Q: The target is acylphosphatase, with this sequence: MKKRLHVLVHGKVQGVNFRWATYEKALQLDLVGWVKNTPDRKVEAIFEGEEEDLEEMLKFVKAGPPASRVRAVGEEFSEPLNKFRDFVIDY

The starting minibinder is: SLVKEIIRKAQREFMAELLKIRLAVAASGSETEELWEALDNVEKTFHVGTEKILKEYLRLAAQ

Predicted starting complex, target first:
Amino acid sequence: MKKRLHVLVHGKVQGVNFRWATYEKALQLDLVGWVKNTPDRKVEAIFEGEEEDLEEMLKFVKAGPPASRVRAVGEEFSEPLNKFRDFVIDY
Amino acid sequence: SLVKEIIRKAQREFMAELLKIRLAVAASGSETEELWEALDNVEKTFHVGTEKILKEYLRLAAQ
């Protein structure tokens, strides 16, 4: 079943290739959406795709890439808006 | 395809080197918003540019 996952990642998460690692994982899972750095030093992302793949993405985000230290992840599952065609890093 | 794999390998290698630079900047005590923005621009230029090339190559190869 197709769903939407919105995450907000707290911790040492900017300047550690978090956006790139998320981008690569999203391509692997055939997810669409975006990932970006926020002005308040978090990472924010939207993913849409199969619920099982979103759960795997959430597990990936909670672990974070090797240089990161994830302290908390705000997460919300919802119905997809179906407005995305690919997965991008929002610079 | 082999071209896609080559481009993805180059992207991963570029991002690994860029990470080393980002970590050195963070450790230097001399980081500025201007420096972080410059590193983001280098990343964006490489990533977006290589994605455009790959997409065009794959489009033409699918003819």

A: All structures described here, and every gain, loss or lack of change, are computational estimates rather than measurements.

Q: What do the binder replacements R12->V and S30->K do in the first round?

A: The design is far superior by the score and becomes the template for further replacements. R12, in helix 1, rests against target E24, whereas valine only grazes target W20 and E24. Loop position 30 has no lasting contact either way, so the contacts don't explain the gain.

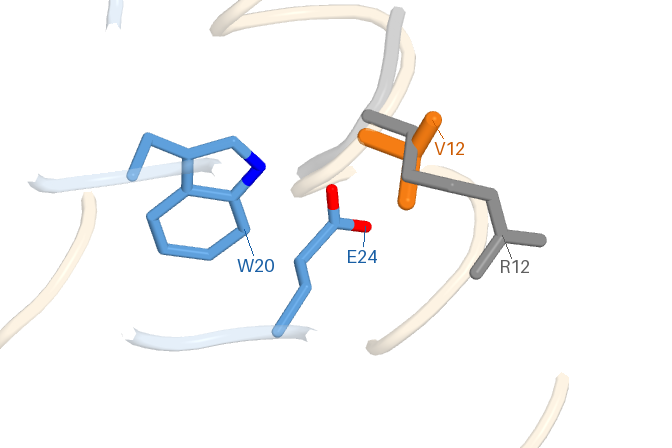
R12->V beside target W20 and E24, with the old side chain gray, the new one orange and target residues blue. Here and below, any dashes link polar atoms that lie close in one sampled model; the text counts only contacts that most of the models share.

Q: What about Q11->E with M15->I?

A: Predicted binding is much weaker, with no reliable placement on the target. Both original helix 1 residues lie against target W20, and M15 makes a backbone hydrogen bond with target N17. Added charge or branching may fit poorly beside the tryptophan.

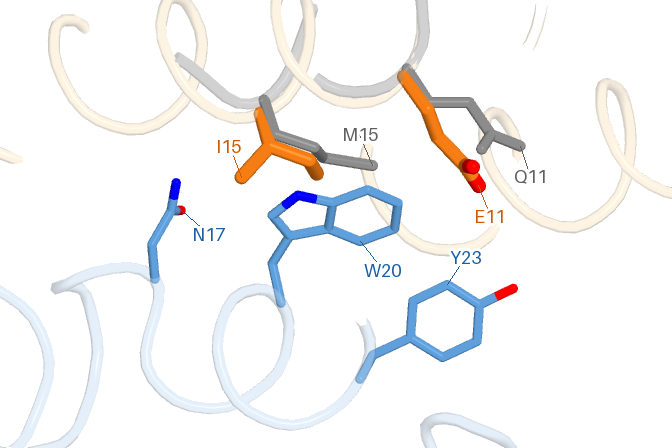
Q11->E and M15->I, overlaid on the earlier pose, near target N17, W20 and Y23.

Q: And T45->I with E51->V, in helix 2?

A: This pair is far inferior by the score, and its docking is uncertain. Valine cannot keep E51's hydrogen bond to target Y23, while T45 has no regular target contact. Neither replacement can be blamed alone.

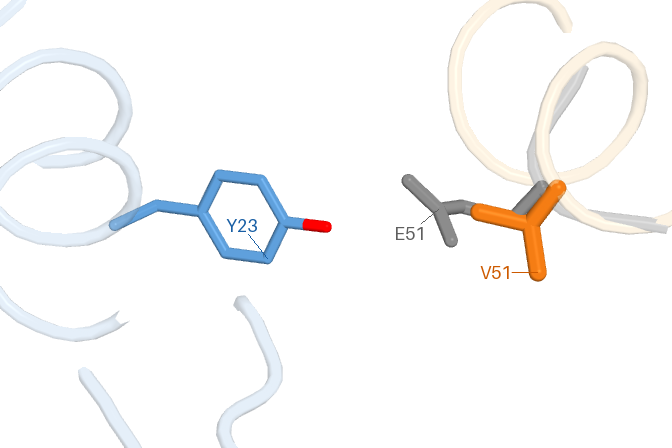
E51->V, overlaid on the earlier pose, beside target Y23.

Q: Suppose E51->V comes with E33->D instead?

A: That design is predicted to bind more tightly and becomes the template. Position 33 stays off the interface, and V51 merely brushes target Y23. Binder H47 loses hydrogen bonds to target Y23 and Y91 but settles against Y91's side, while salt bridges form from binder E43 to target R19 and binder K55 to target D86. These gains may outweigh the lost bonds.

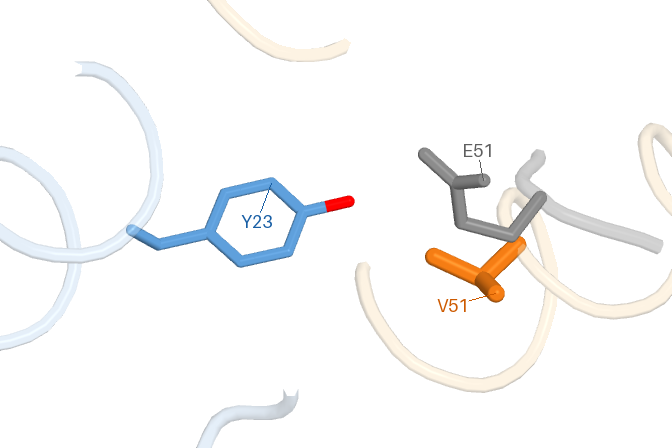
E51->V next to target Y23.

Q: How does K44->T with H47->E fare?

A: It is far inferior by the score, with no dependable pose. Binder K44 leans on target Y91, and H47 nestles among target W20, Y23, I89 and Y91. That largely hydrophobic patch probably suits a ring better than a carboxylate.

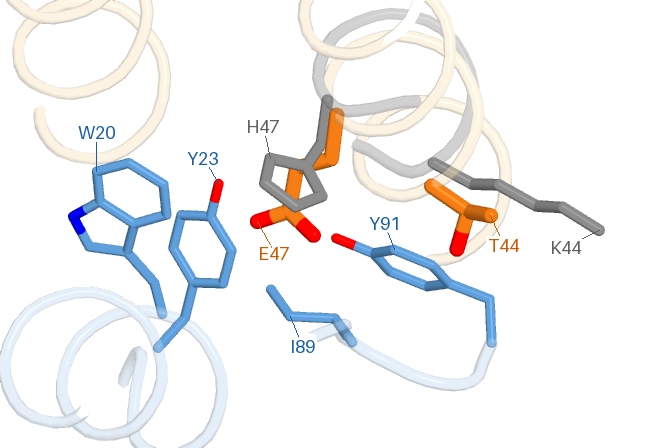
K44->T and H47->E, overlaid on the earlier pose, with target W20, Y23, I89 and Y91.

Q: What comes of E43->Y and V48->M?

A: Much weaker binding is predicted, and the pose is unresolved. Binder E43 pairs with target R19 and both touches and hydrogen-bonds to target Y91. Tyrosine lacks the charge for that salt bridge, a plausible cause, although V48, without a stable contact, also grows.

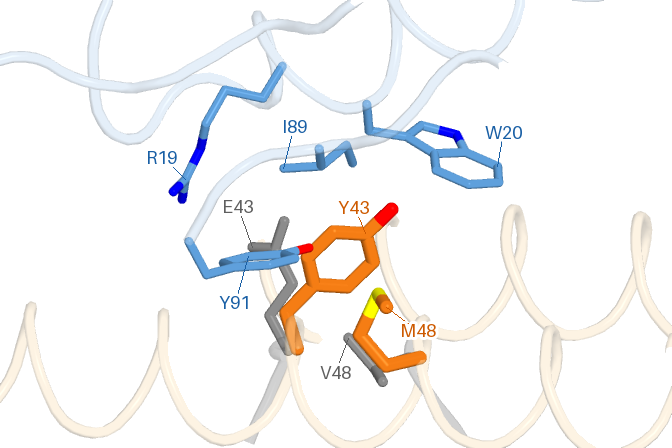
E43->Y and V48->M, overlaid on the earlier pose, with target R19, W20, I89 and Y91.

Q: And the round with D33->E and A38->Q?

A: By the score it is far inferior, and the binder cannot be placed reliably. Neither helix 2 position consistently touches the target in the template, so the contacts offer no explanation.

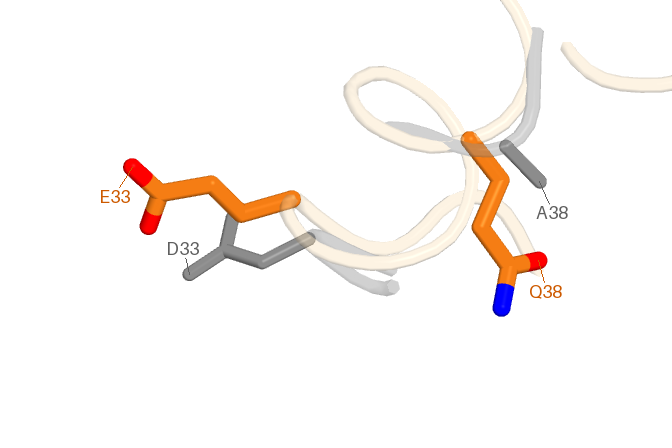
D33->E and A38->Q, overlaid on the earlier pose, with no target residue close enough to draw.

Q: What happens with M15->S and V48->Q?

A: The variant is predicted to bind much more weakly and has no convincing pose. Serine is probably too small to cover target W20 as methionine does, though the polar replacement at binder position 48 may contribute.

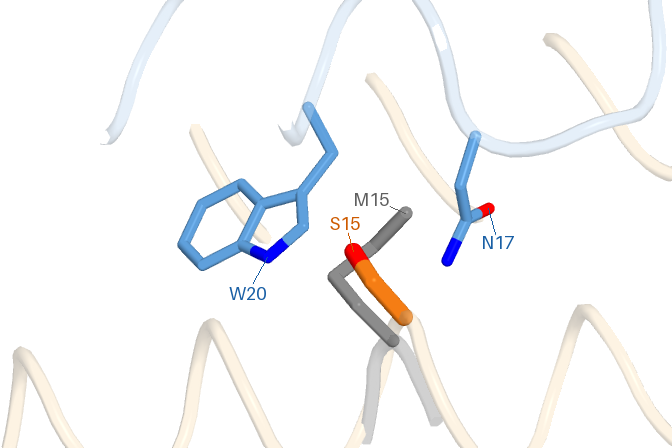
M15->S, overlaid on the earlier pose, near target N17 and W20.

Q: How about L23->N with K44->L?

A: The result is far inferior by the score, with docking left uncertain. Binder L23 only skims target G15, while K44 lies along target Y91. Branched leucine may follow that ring less well than flexible lysine.

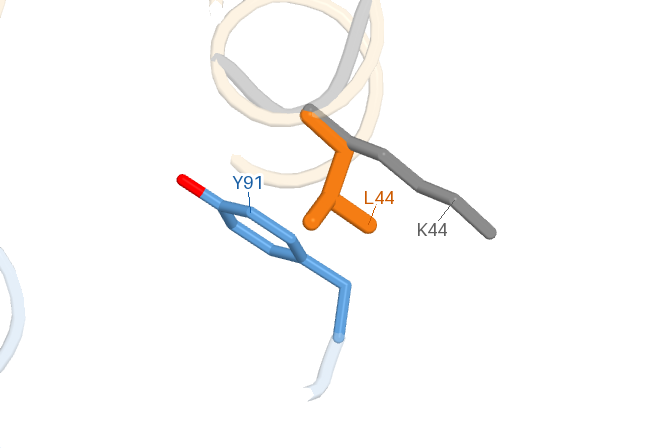
K44->L, overlaid on the earlier pose, beside target Y91.

Q: And K44->L with V12->N?

A: Predicted binding is again much weaker, without a trustworthy pose. Binder V12 has only glancing contact with target W20 and E24. Suspicion falls on the shared K44->L, beside target Y91, but neither round isolates it.

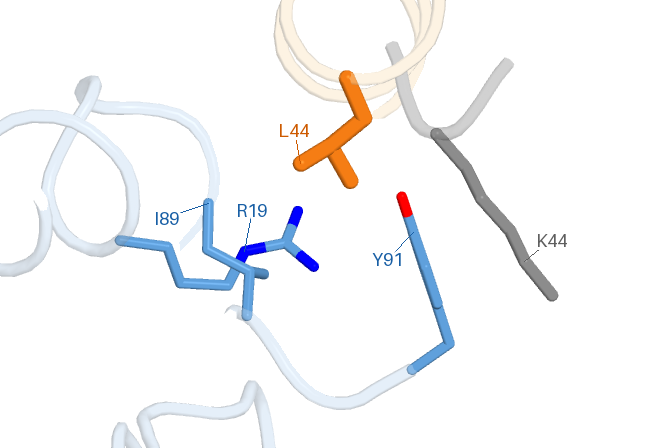
K44->L with target R19, I89 and Y91.

Q: What do V48->Q and K55->R give?

A: A design far inferior by the score. Arginine preserves the salt bridge to target D86, and glutamine gains a faint contact with target Y91. A polar group may be unwelcome there, but the contacts hardly explain so large a drop.

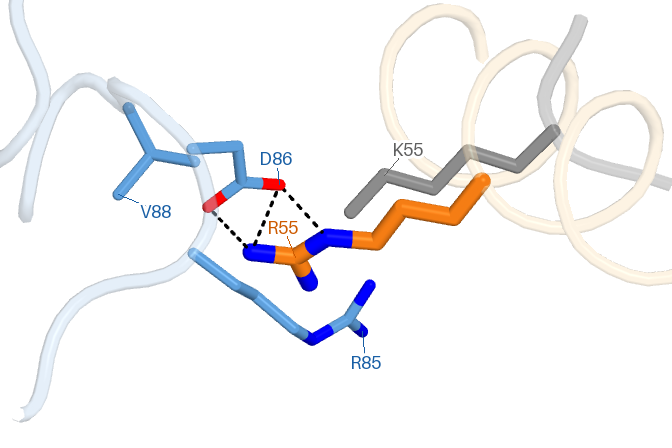
K55->R near target R85, D86 and V88.

Q: In helix 1, what about R8->K and L19->I?

A: Binding is expected to be much weaker, and no clear pose emerges. Binder R8 lightly touches target Y23 and L27, while L19 fits against target V16 and N17. Both replacements preserve the general chemistry, so shape may matter, or isoleucine's lower preference for helices.

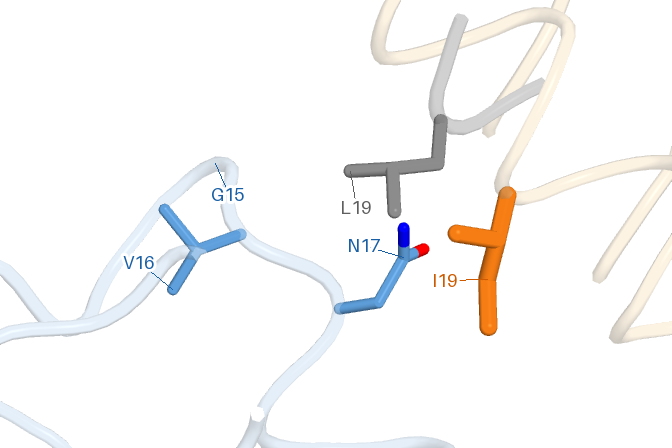
L19->I beside target G15, V16 and N17.

Q: And M15->V together with L19->A?

A: They are far inferior by the score, leaving the placement in doubt. Both side chains shrink, which probably removes the binder's hydrophobic cover from target V16, N17 and W20.

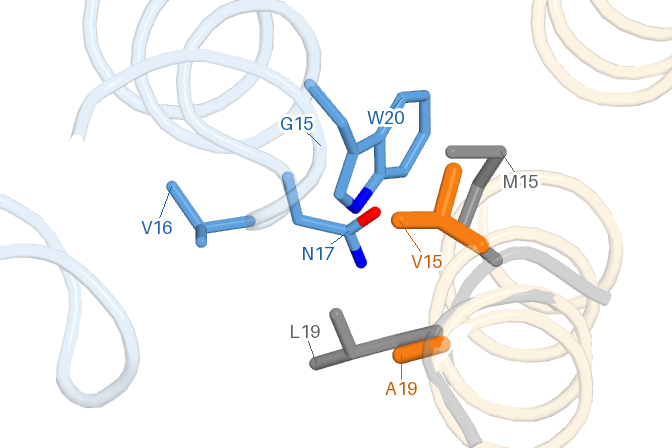
M15->V and L19->A, overlaid on the earlier pose, with target G15, V16, N17 and W20.

Q: What follows from V12->R and T45->I?

A: Tighter binding is predicted, and this becomes the template. The restored arginine presses against target W20 and E24, which valine scarcely reaches, while position 45 remains off the interface. Arginine's length and charge may help, yet it was removed in the first round's gain, and T45->I was part of an earlier loss. The accompanying replacements seem to matter, so neither earns sole credit.

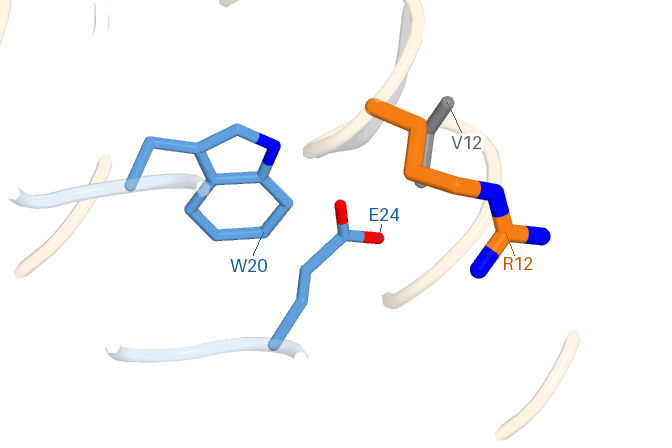
V12->R beside target W20 and E24.

Q: How do E43->L and H47->F compare with that template?

A: They are far inferior by the score, with no secure pose. Leucine cannot make E43's salt bridge to target R19 or its hydrogen bond to target Y91. Phenylalanine keeps a ring at binder position 47, but either fits poorly or cannot compensate.

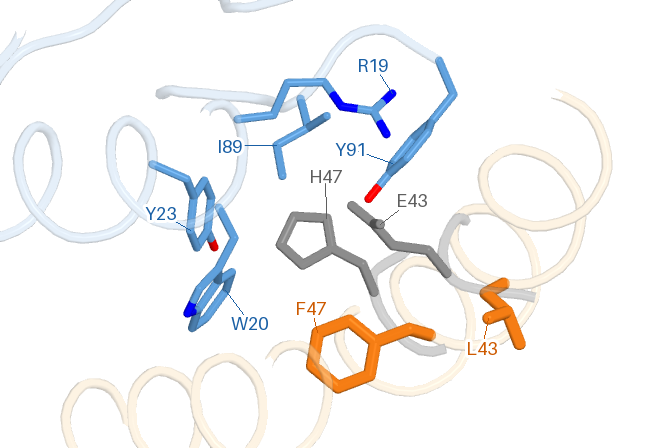
E43->L and H47->F, overlaid on the earlier pose, with target R19, W20, Y23, I89 and Y91.

Q: What about D40->N with V51->E?

A: Predicted binding is about the same, so the template stays. Binder position 40 trades its salt bridge with target R19 for a hydrogen bond, E51 regains its hydrogen bond to target Y23, and binder W36 now meets target Q14. These changes may offset one another.

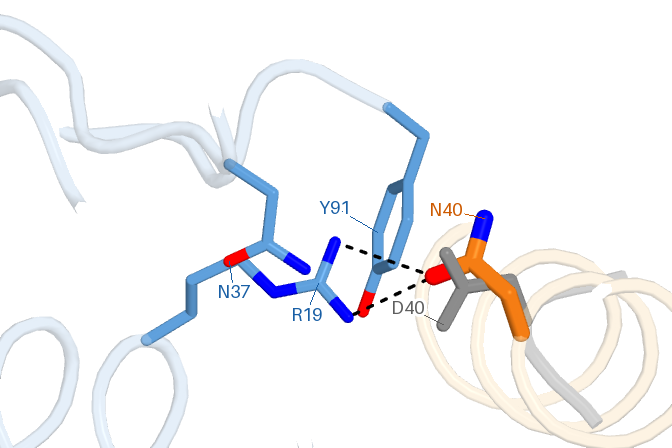
D40->N near target R19, N37 and Y91.

Q: And K44->V with K55->Y?

A: This variant is predicted to bind much more weakly. Valine still sits against target Y91, and binder R22 gains a hydrogen bond to target N17. However, tyrosine offers target D86 only a hydrogen bond in place of a salt bridge. The lost positive charges may be responsible.

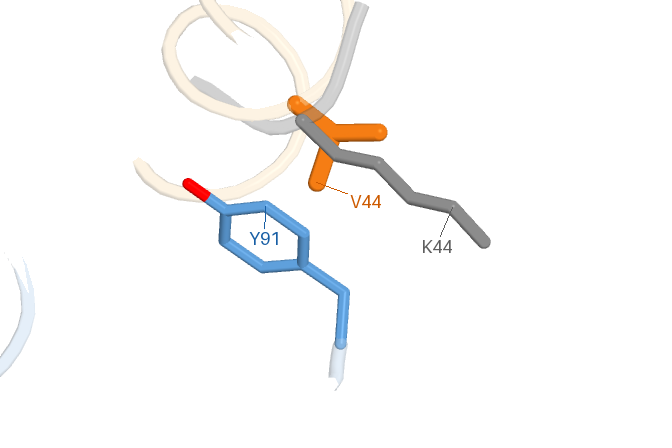
K44->V beside target Y91.

Q: Which design is best overall?

A: The template from the round with V12->R and T45->I, which is far superior to the start by the score and has a confidently predicted interface. It carries S30->K, E33->D, T45->I and E51->V, with R12 restored.

Its sequence is: SLVKEIIRKAQREFMAELLKIRLAVAASGKETDELWEALDNVEKIFHVGTVKILKEYLRLAAQ

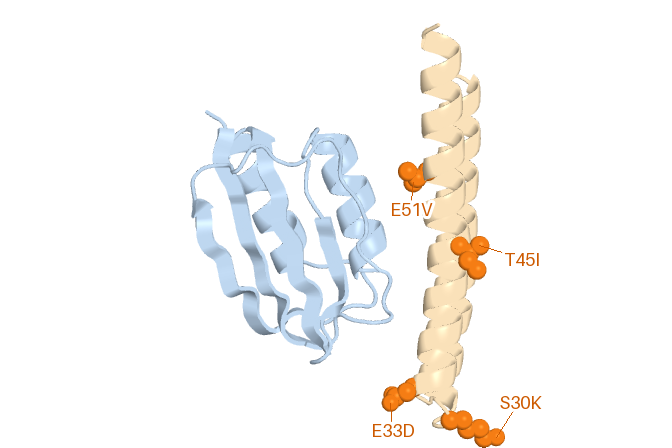
The whole final complex, with the target pale blue, the binder pale orange and side chains that differ from the start as orange spheres.

Q: What does this target want from a binder?

A: On helix 1, the predictions favor Q11, R12 and M15 around target W20, with R12 also reaching target E24, and a leucine at 19 against target V16 and N17. Binder R8 adds a hydrogen bond to target Y23, and R22 rests on target G15.

On helix 2, they favor acids at 40 and 43 facing target R19, although asparagine at 40 is tolerated alongside V51->E. Histidine at 47 covers target W20, Y23, I89 and Y91, binder K44 and V48 lie against Y91, and lysine at 55 pairs with target D86.

They argue against shortening or reshaping binder positions 15 and 19, removing the charge at 43 or 55, and replacing K44, H47 or V48. Every replacement comes paired with another, so these preferences are inferences. Positions away from the interface also deserve care, since changes there can sharply weaken predicted binding.